# Minibinder variants against the Ure2 GST N-terminal domain

Target, the GST N-terminal domain of the Saccharomyces cerevisiae transcriptional regulator Ure2: EGYTLFSHRSAPNGFKVAIVLSELGFHYNTIFLDFNLGEHRAPEFVSVNPNARVPALIDHGMDNLSIWESGAILLHLVNKYYKET

Starting design, a 79-residue minibinder: MSRIERFRALLDSIEERYGPRMNPPARILFAIIRRVFYRFVRARRESGGGDEEAEEMMIEILSSPLADLLDFVEYISRQ

The predicted pose of the binder on its target:
């Protein structure tokens, strides 16, 4: 189960999601998209976030639910934590 | 006032002004922001401080989820 975080190495918005995942004790891996190679616009990522932006998150425990927009991601994570504890 | 002191004062002000309006998920996010901030402050003290760029970067990183928190608290106040 766990999460997959799509991010960019230099973007603060990705850092805040990783921080919250870590502080909540959630297991996750990070995929860093290479914007110079256009990976954010590739079909395989656009299927995760049609806006072609990071951060984006997959919740593998909820049938690979995809979520984008950093505020929505953070709210999802803290709500999930609250329900499970 | 230093950047660290200003951010601490901001967190205290948010607790005072918005604390009664936070539901449990909002409280969790705020607690995370405060915990990470104080952990950073302690680490800077132990390293001797003085790295203004590191302090600016950490405050910038924490300001983003703090803004998300405030947007959320305002949203639930309008429901």
């Amino acid at each position: 189960e766990g999460y997959t975080l799509f991010s960019h190495r230099s973007a603060p918005n990705g850092f805040k999601v990783a921080i919250v995942l870590s502080e909540l004790g959630f297991h996750y891996n990070t995929i860093f998209l290479d914007f110079n190679l256009g990976e954010h616009r590739a079909p395989e990522f656009v299927s995760v976030n049609p806006n072609a932006r990071v951060p984006a998150l997959i919740d593998h425990g909820m049938d690979n639910l995809s979520i984008w927009e950093s505020g929505a991601i953070l709210l999802h994570l803290v709500n999930k934590y609250y329900k499970e504890t | 006032m230093s950047r660290i002191e200003r951010f601490r004062a901001l967190l205290d002000s948010i607790e005072e002004r918005y604390g009664p309006r936070m539901n449990p998920p909002a409280r969790i996010l705020f607690a995370i922001i405060r915990r990470v901030f104080y952990r950073f402050v302690r680490a800077r003290r132990e390293s001797g401080g003085g790295d203004e760029e590191a302090e600016e970067m950490m405050i910038e990183i924490l300001s983003s989820p703090l803004a998300d928190l405030l947007d959320f608290v305002e949203y639930i106040s309008r429901q």

The site was largely helical. Binder helix 2 lay across a hydrophobic patch that included target V20, L24, V78 and Y82, and formed salt bridges with target E23. Binder helix 3 ran from target F15, past N13 and K16, to L75. All structures and binding effects here came from computation, not experiment. Each design was compared with the baseline, the best design up to that point.

## 1. Positions 57 and 72

With M to F at position 57 and F to Y at position 72, the complex was predicted to be tighter than with the starting design. Binder M57 had lacked a steady contact, whereas F57 rested against target F15, and Y72 kept its predecessor's contact with target L75. The aromatic pairing plausibly helped, though the mutations were not separated. Both entered the baseline.

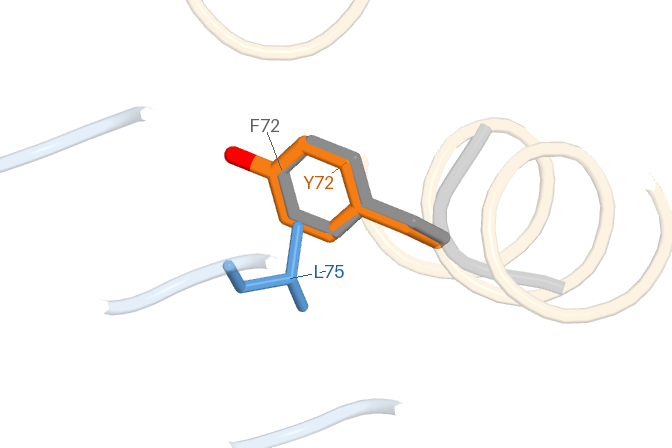
F to Y at position 72 beside target L75, with the old side chain gray, the new one orange and the target blue. Dashes in these pictures mark polar contacts in a single prediction; the text goes by what most predictions agree on, which may be fewer bonds.

## 2. Positions 72 and 75

Applied to the baseline, Y to F at both positions 72 and 75 strongly disfavored predicted binding. Either ring at binder position 72 met target L75, and neither at position 75 engaged the target steadily. The contacts did not explain the drop, and the baseline stood.

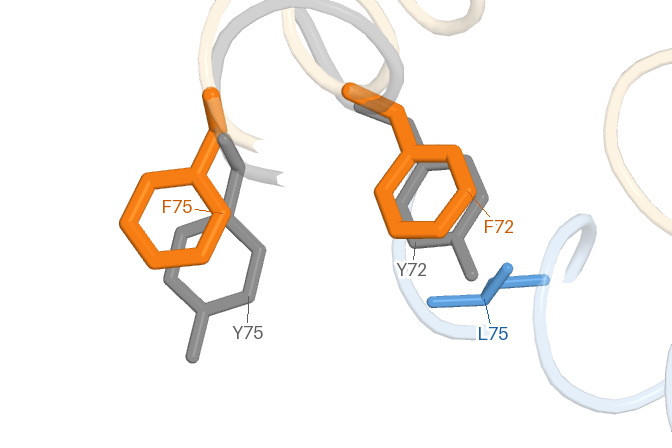
Y to F at positions 72 and 75, with target L75.

## 3. Positions 25, 28 and 68

The variant with P to D at position 25, I to W at position 28 and D to H at position 68 was predicted to bind far worse. Binder P25 and I28 had covered target V78 and Y82, while D68 had paired with target K16. The variant could not be placed reliably, perhaps because charge and bulk disturbed the hydrophobic patch. It was dropped.

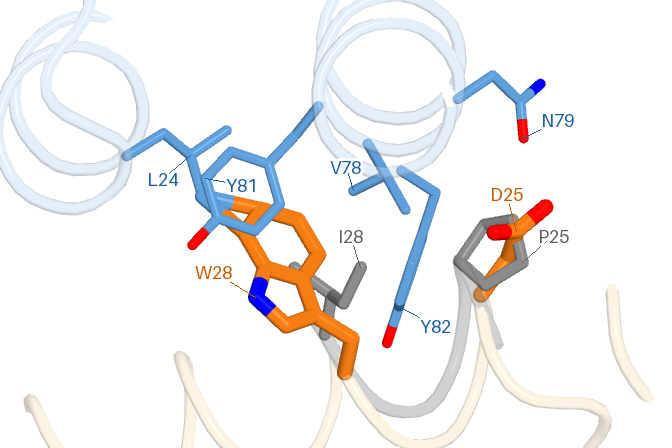
I to W at position 28 and P to D at position 25, with target L24, V78, N79, Y81 and Y82.

## 4. Positions 25 and 61

With P to H at position 25 and I to P at position 61, modelled binding was greatly reduced. Binder P25 had touched target V78, N79 and Y82, and I61 had met target F15, but the new pose was uncertain. Proline lacks a backbone amide hydrogen and may have distorted helix 3. Neither mutation was kept.

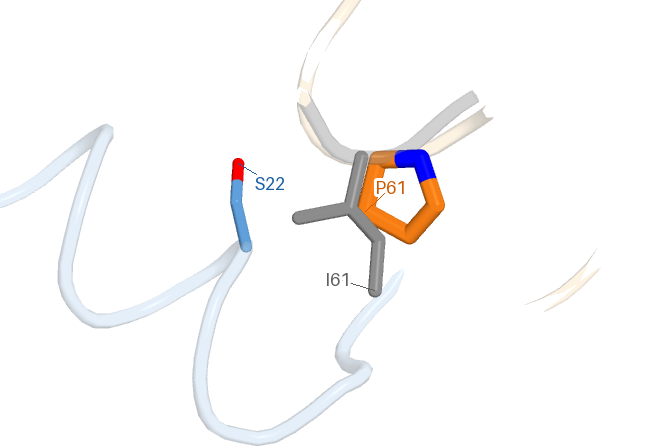
I to P at position 61 with target S22, the old binder overlaid on the new pose.

## 5. Positions 29 and 65

The complex bearing L to A at position 29 and P to D at position 65 was computed to be much looser than the baseline. Binder L29 had only grazed target V20, L74 and V78, and P65 had leaned on target K16. No dependable arrangement emerged. Burying a carboxylate may have been costly even beside a lysine, and alanine offered less hydrophobic surface. The baseline was unchanged.

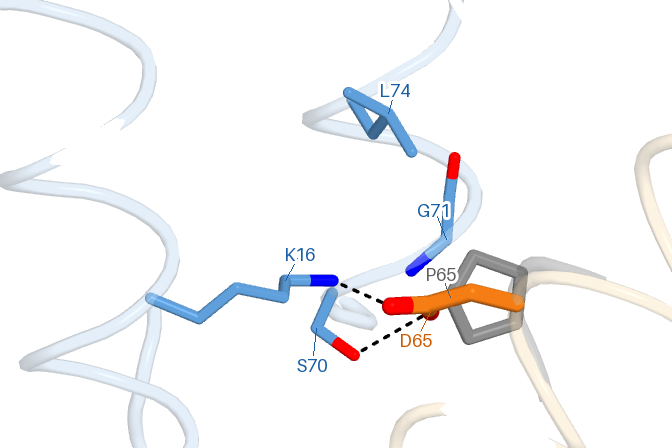
P to D at position 65 with target K16, S70, G71 and L74, the old binder overlaid on the new pose.

## 6. Positions 61 and 64

Together, I to A at position 61 and S to Y at position 64 strongly disfavored computed binding. Binder A61 still reached target F15, and both new residues touched target P12. However, the hydrogen bond from binder S64 to target K16 vanished, as did the contact of binder I32 with target V20. The added contacts apparently could not replace the original fit, and the design was set aside.

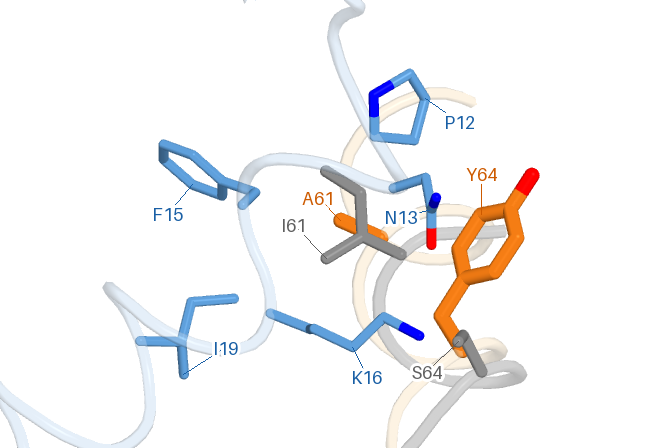
S to Y at position 64 and I to A at position 61, with target P12, N13, F15, K16 and I19.

## 7. Positions 14 and 23

The variant with I to T at position 14 and N to D at position 23 was predicted to bind slightly better. Neither binder position, in helix 1 and a loop respectively, held a steady target contact before or after, so the contacts left the small gain unexplained. Both mutations joined the baseline.

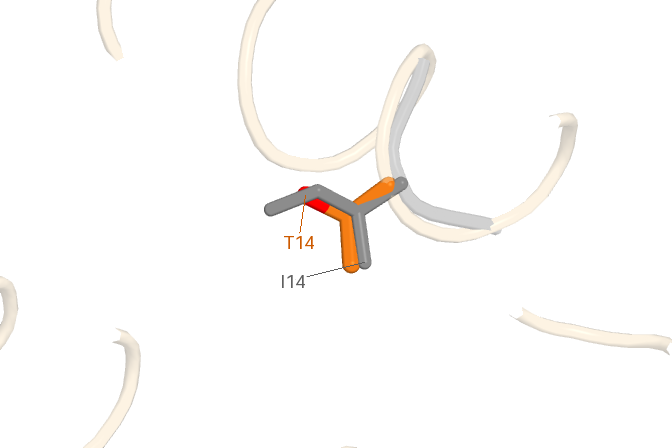
I to T at position 14, with no target residue near enough to draw.

## 8. Positions 68 and 72

With D to N at position 68 and Y to F at position 72, predicted binding was reduced. Binder D68 had formed a salt bridge with target K16 and a hydrogen bond with S70; of these polar links, N68 offered only a hydrogen bond to K16. Binder F72 stayed on target L75 and added G71. Weaker polar pairing, without enough compensating packing, may have contributed. The baseline held.

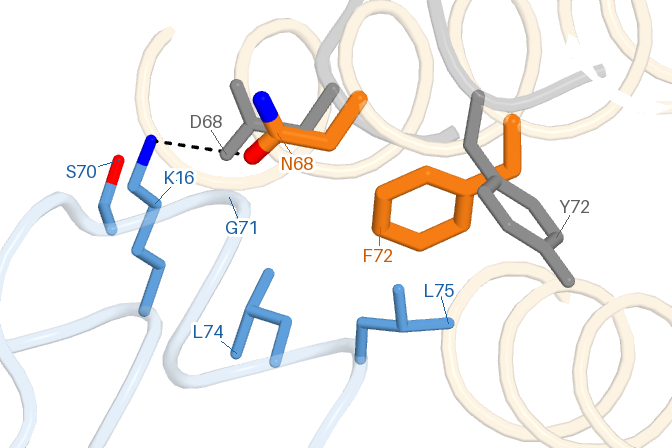
D to N at position 68 and Y to F at position 72, with target K16, S70, G71, L74 and L75.

## 9. Positions 24 and 32

The complex with P to L at position 24 and I to K at position 32 was expected to be far looser. Binder P24 had touched target Y82, and I32 had nestled among target V20, E23 and L24. No trustworthy pose remained, possibly because lysine brought charge into a largely hydrophobic seat. Both mutations were discarded.

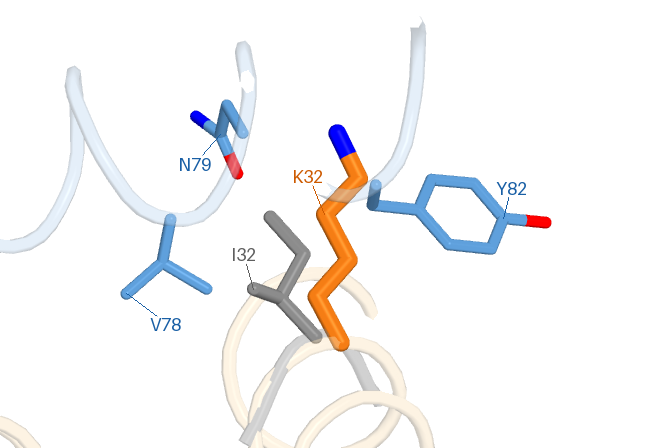
I to K at position 32 with target V78, N79 and Y82, the old binder overlaid on the new pose.

## 10. Positions 35 and 61

On the baseline, R to K at position 35 and I to V at position 61 disfavored modelled binding. Binder K35 preserved the salt bridge to target E23, while V61 kept target F15 and added P12. The contacts showed no obvious cause, though the shorter side chains may have fitted less closely. Neither was retained.

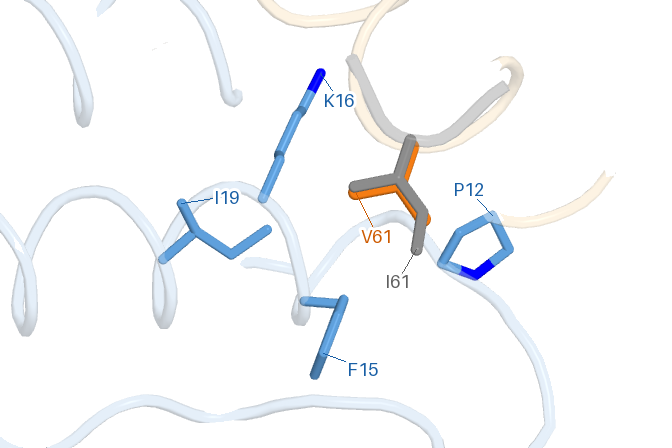
I to V at position 61, with target P12, F15, K16 and I19.

## 11. Positions 25, 57 and 68

The variant with P to N at position 25, F to N at position 57 and D to F at position 68 was predicted to bind about as well. Binder N25 gained a hydrogen bond to target N79 and packing against L75 and V78, while binder N57 lost hold of target F15. Binder F68 gave up the polar links to target K16 and S70 but lay against G71 and L75. Gains and losses may have cancelled, and the baseline stayed.

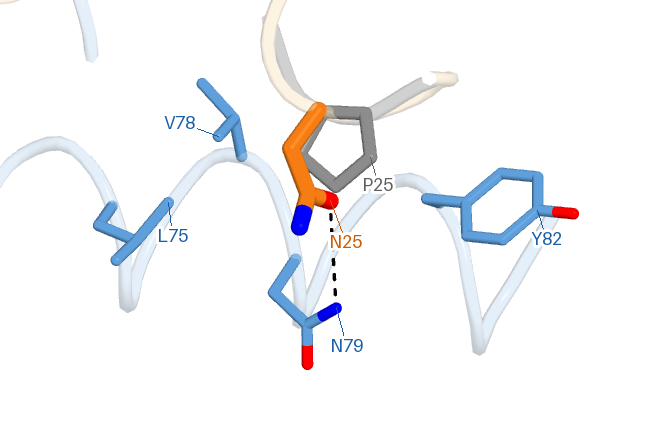
P to N at position 25, with target L75, V78, N79 and Y82.

## 12. Positions 60 and 72

With E to R at position 60 and Y to F at position 72, computed binding was roughly maintained. Binder E60 had brushed target P12, whereas R60 found no steady partner. The pose shifted, and binder F72 met target G71 and L74 as well as L75. This suggested that the hydroxyl at position 72 was not always needed. The baseline was kept.

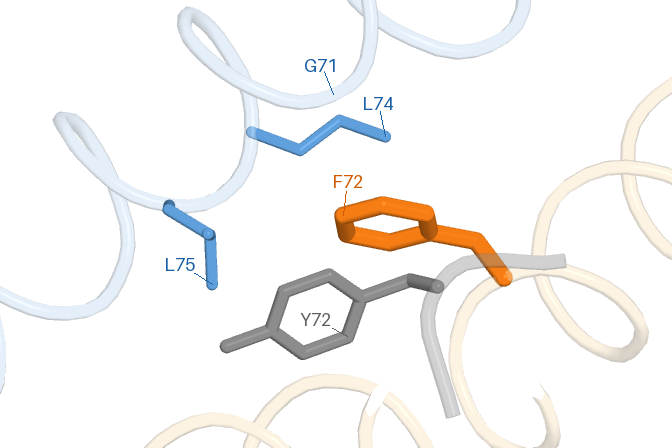
Y to F at position 72 with target G71, L74 and L75, the old binder overlaid on the new pose.

## 13. Positions 24, 60 and 65

The complex bearing P to G at position 24, E to A at position 60 and P to A at position 65 was predicted to be tighter. Binder G24 largely withdrew from target Y82, A60 settled against target P12, and A65 stayed on target K16. Binder F57 and I61 also reached target P12, with I61 adding K16. Helix-favoring alanines may have let helix 3 sit closer, though no mutation was isolated. All three entered the baseline.

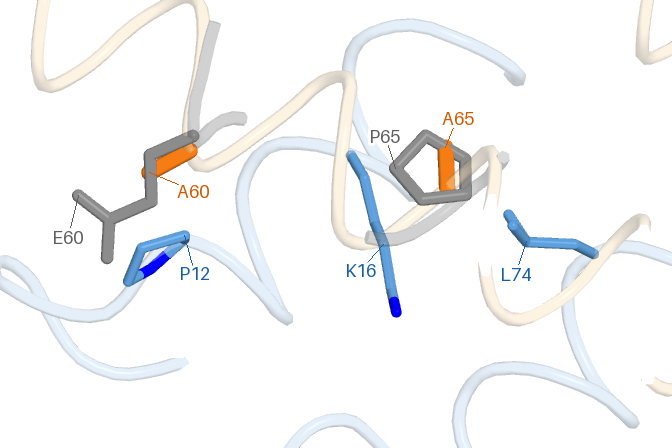
P to A at position 65 and E to A at position 60, with target P12, K16 and L74.

## 14. Positions 29, 32 and 35

In combination, L to Y at position 29, I to F at position 32 and R to K at position 35 strongly disfavored predicted binding. Binder L29 had fitted against target L74 and V78, binder I32 against target V20, E23 and L24, and binder R35 had paired with that E23. The new placement was unreliable, perhaps because the rings crowded these aliphatic seats. The design was not carried forward.

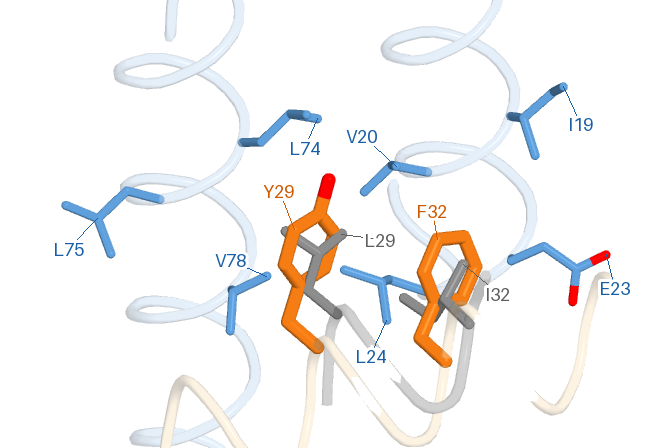
I to F at position 32 and L to Y at position 29, with target residues including V20, E23, L24, L74 and V78.

## 15. Positions 61 and 64

The variant with I to Y at position 61 and S to D at position 64 was expected to bind worse. Binder Y61 kept target F15 but lost P12 and K16, and binder F57 came away from target P12 and F15. Binder D64 lost the serine's hydrogen bonds to target N13 and K16 without gaining a salt bridge. The larger residues probably fitted poorly, and the baseline remained.

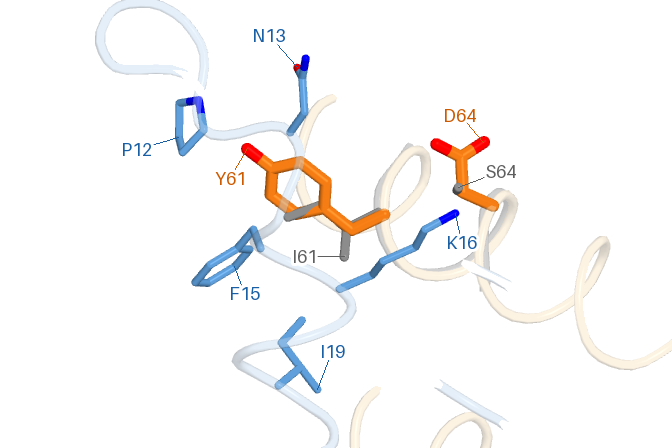
I to Y at position 61 and S to D at position 64, with target P12, N13, F15, K16 and I19.

## The best design and what the predictions favored

Design 13, which also carried the mutations of designs 1 and 7, ranked highest, with predicted binding far better than the start.

Final sequence: MSRIERFRALLDSTEERYGPRMDGPARILFAIIRRVFYRFVRARRESGGGDEEAEEFMIAILSSALADLLDYVEYISRQ

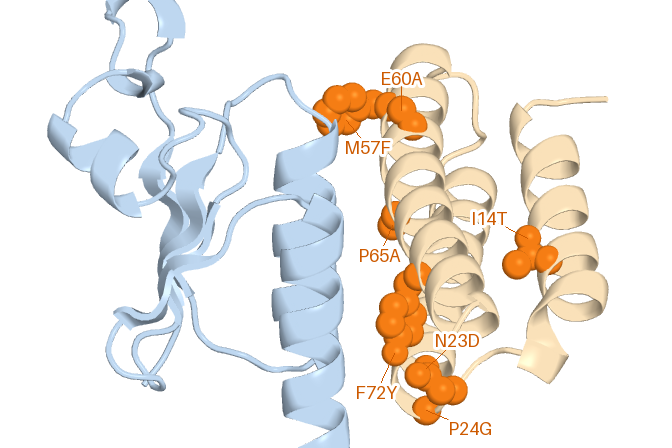
The final complex, with the target pale blue, the binder pale orange and side chains that differ from the start as orange spheres.

On binder helix 2, the predictions favored aliphatic I28, L29 and I32 over the target's hydrophobic patch, with arginines at positions 35 and 39 facing target E23. On helix 3, they favored aromatic F57, small A60 and branched I61 around target P12 and F15, then a small hydrogen-bonding S64 and compact A65 at target K16, and a ring at position 72 against target L75. Binder D68 suited target K16 and S70, although phenylalanine was tolerated there in one combination.

The predictions disfavored designs that brought charge or large rings to binder positions 28, 29 or 32, replaced I61, enlarged S64 or put aspartate at position 65. Because every design combined mutations, these preferences for single positions remained inferences.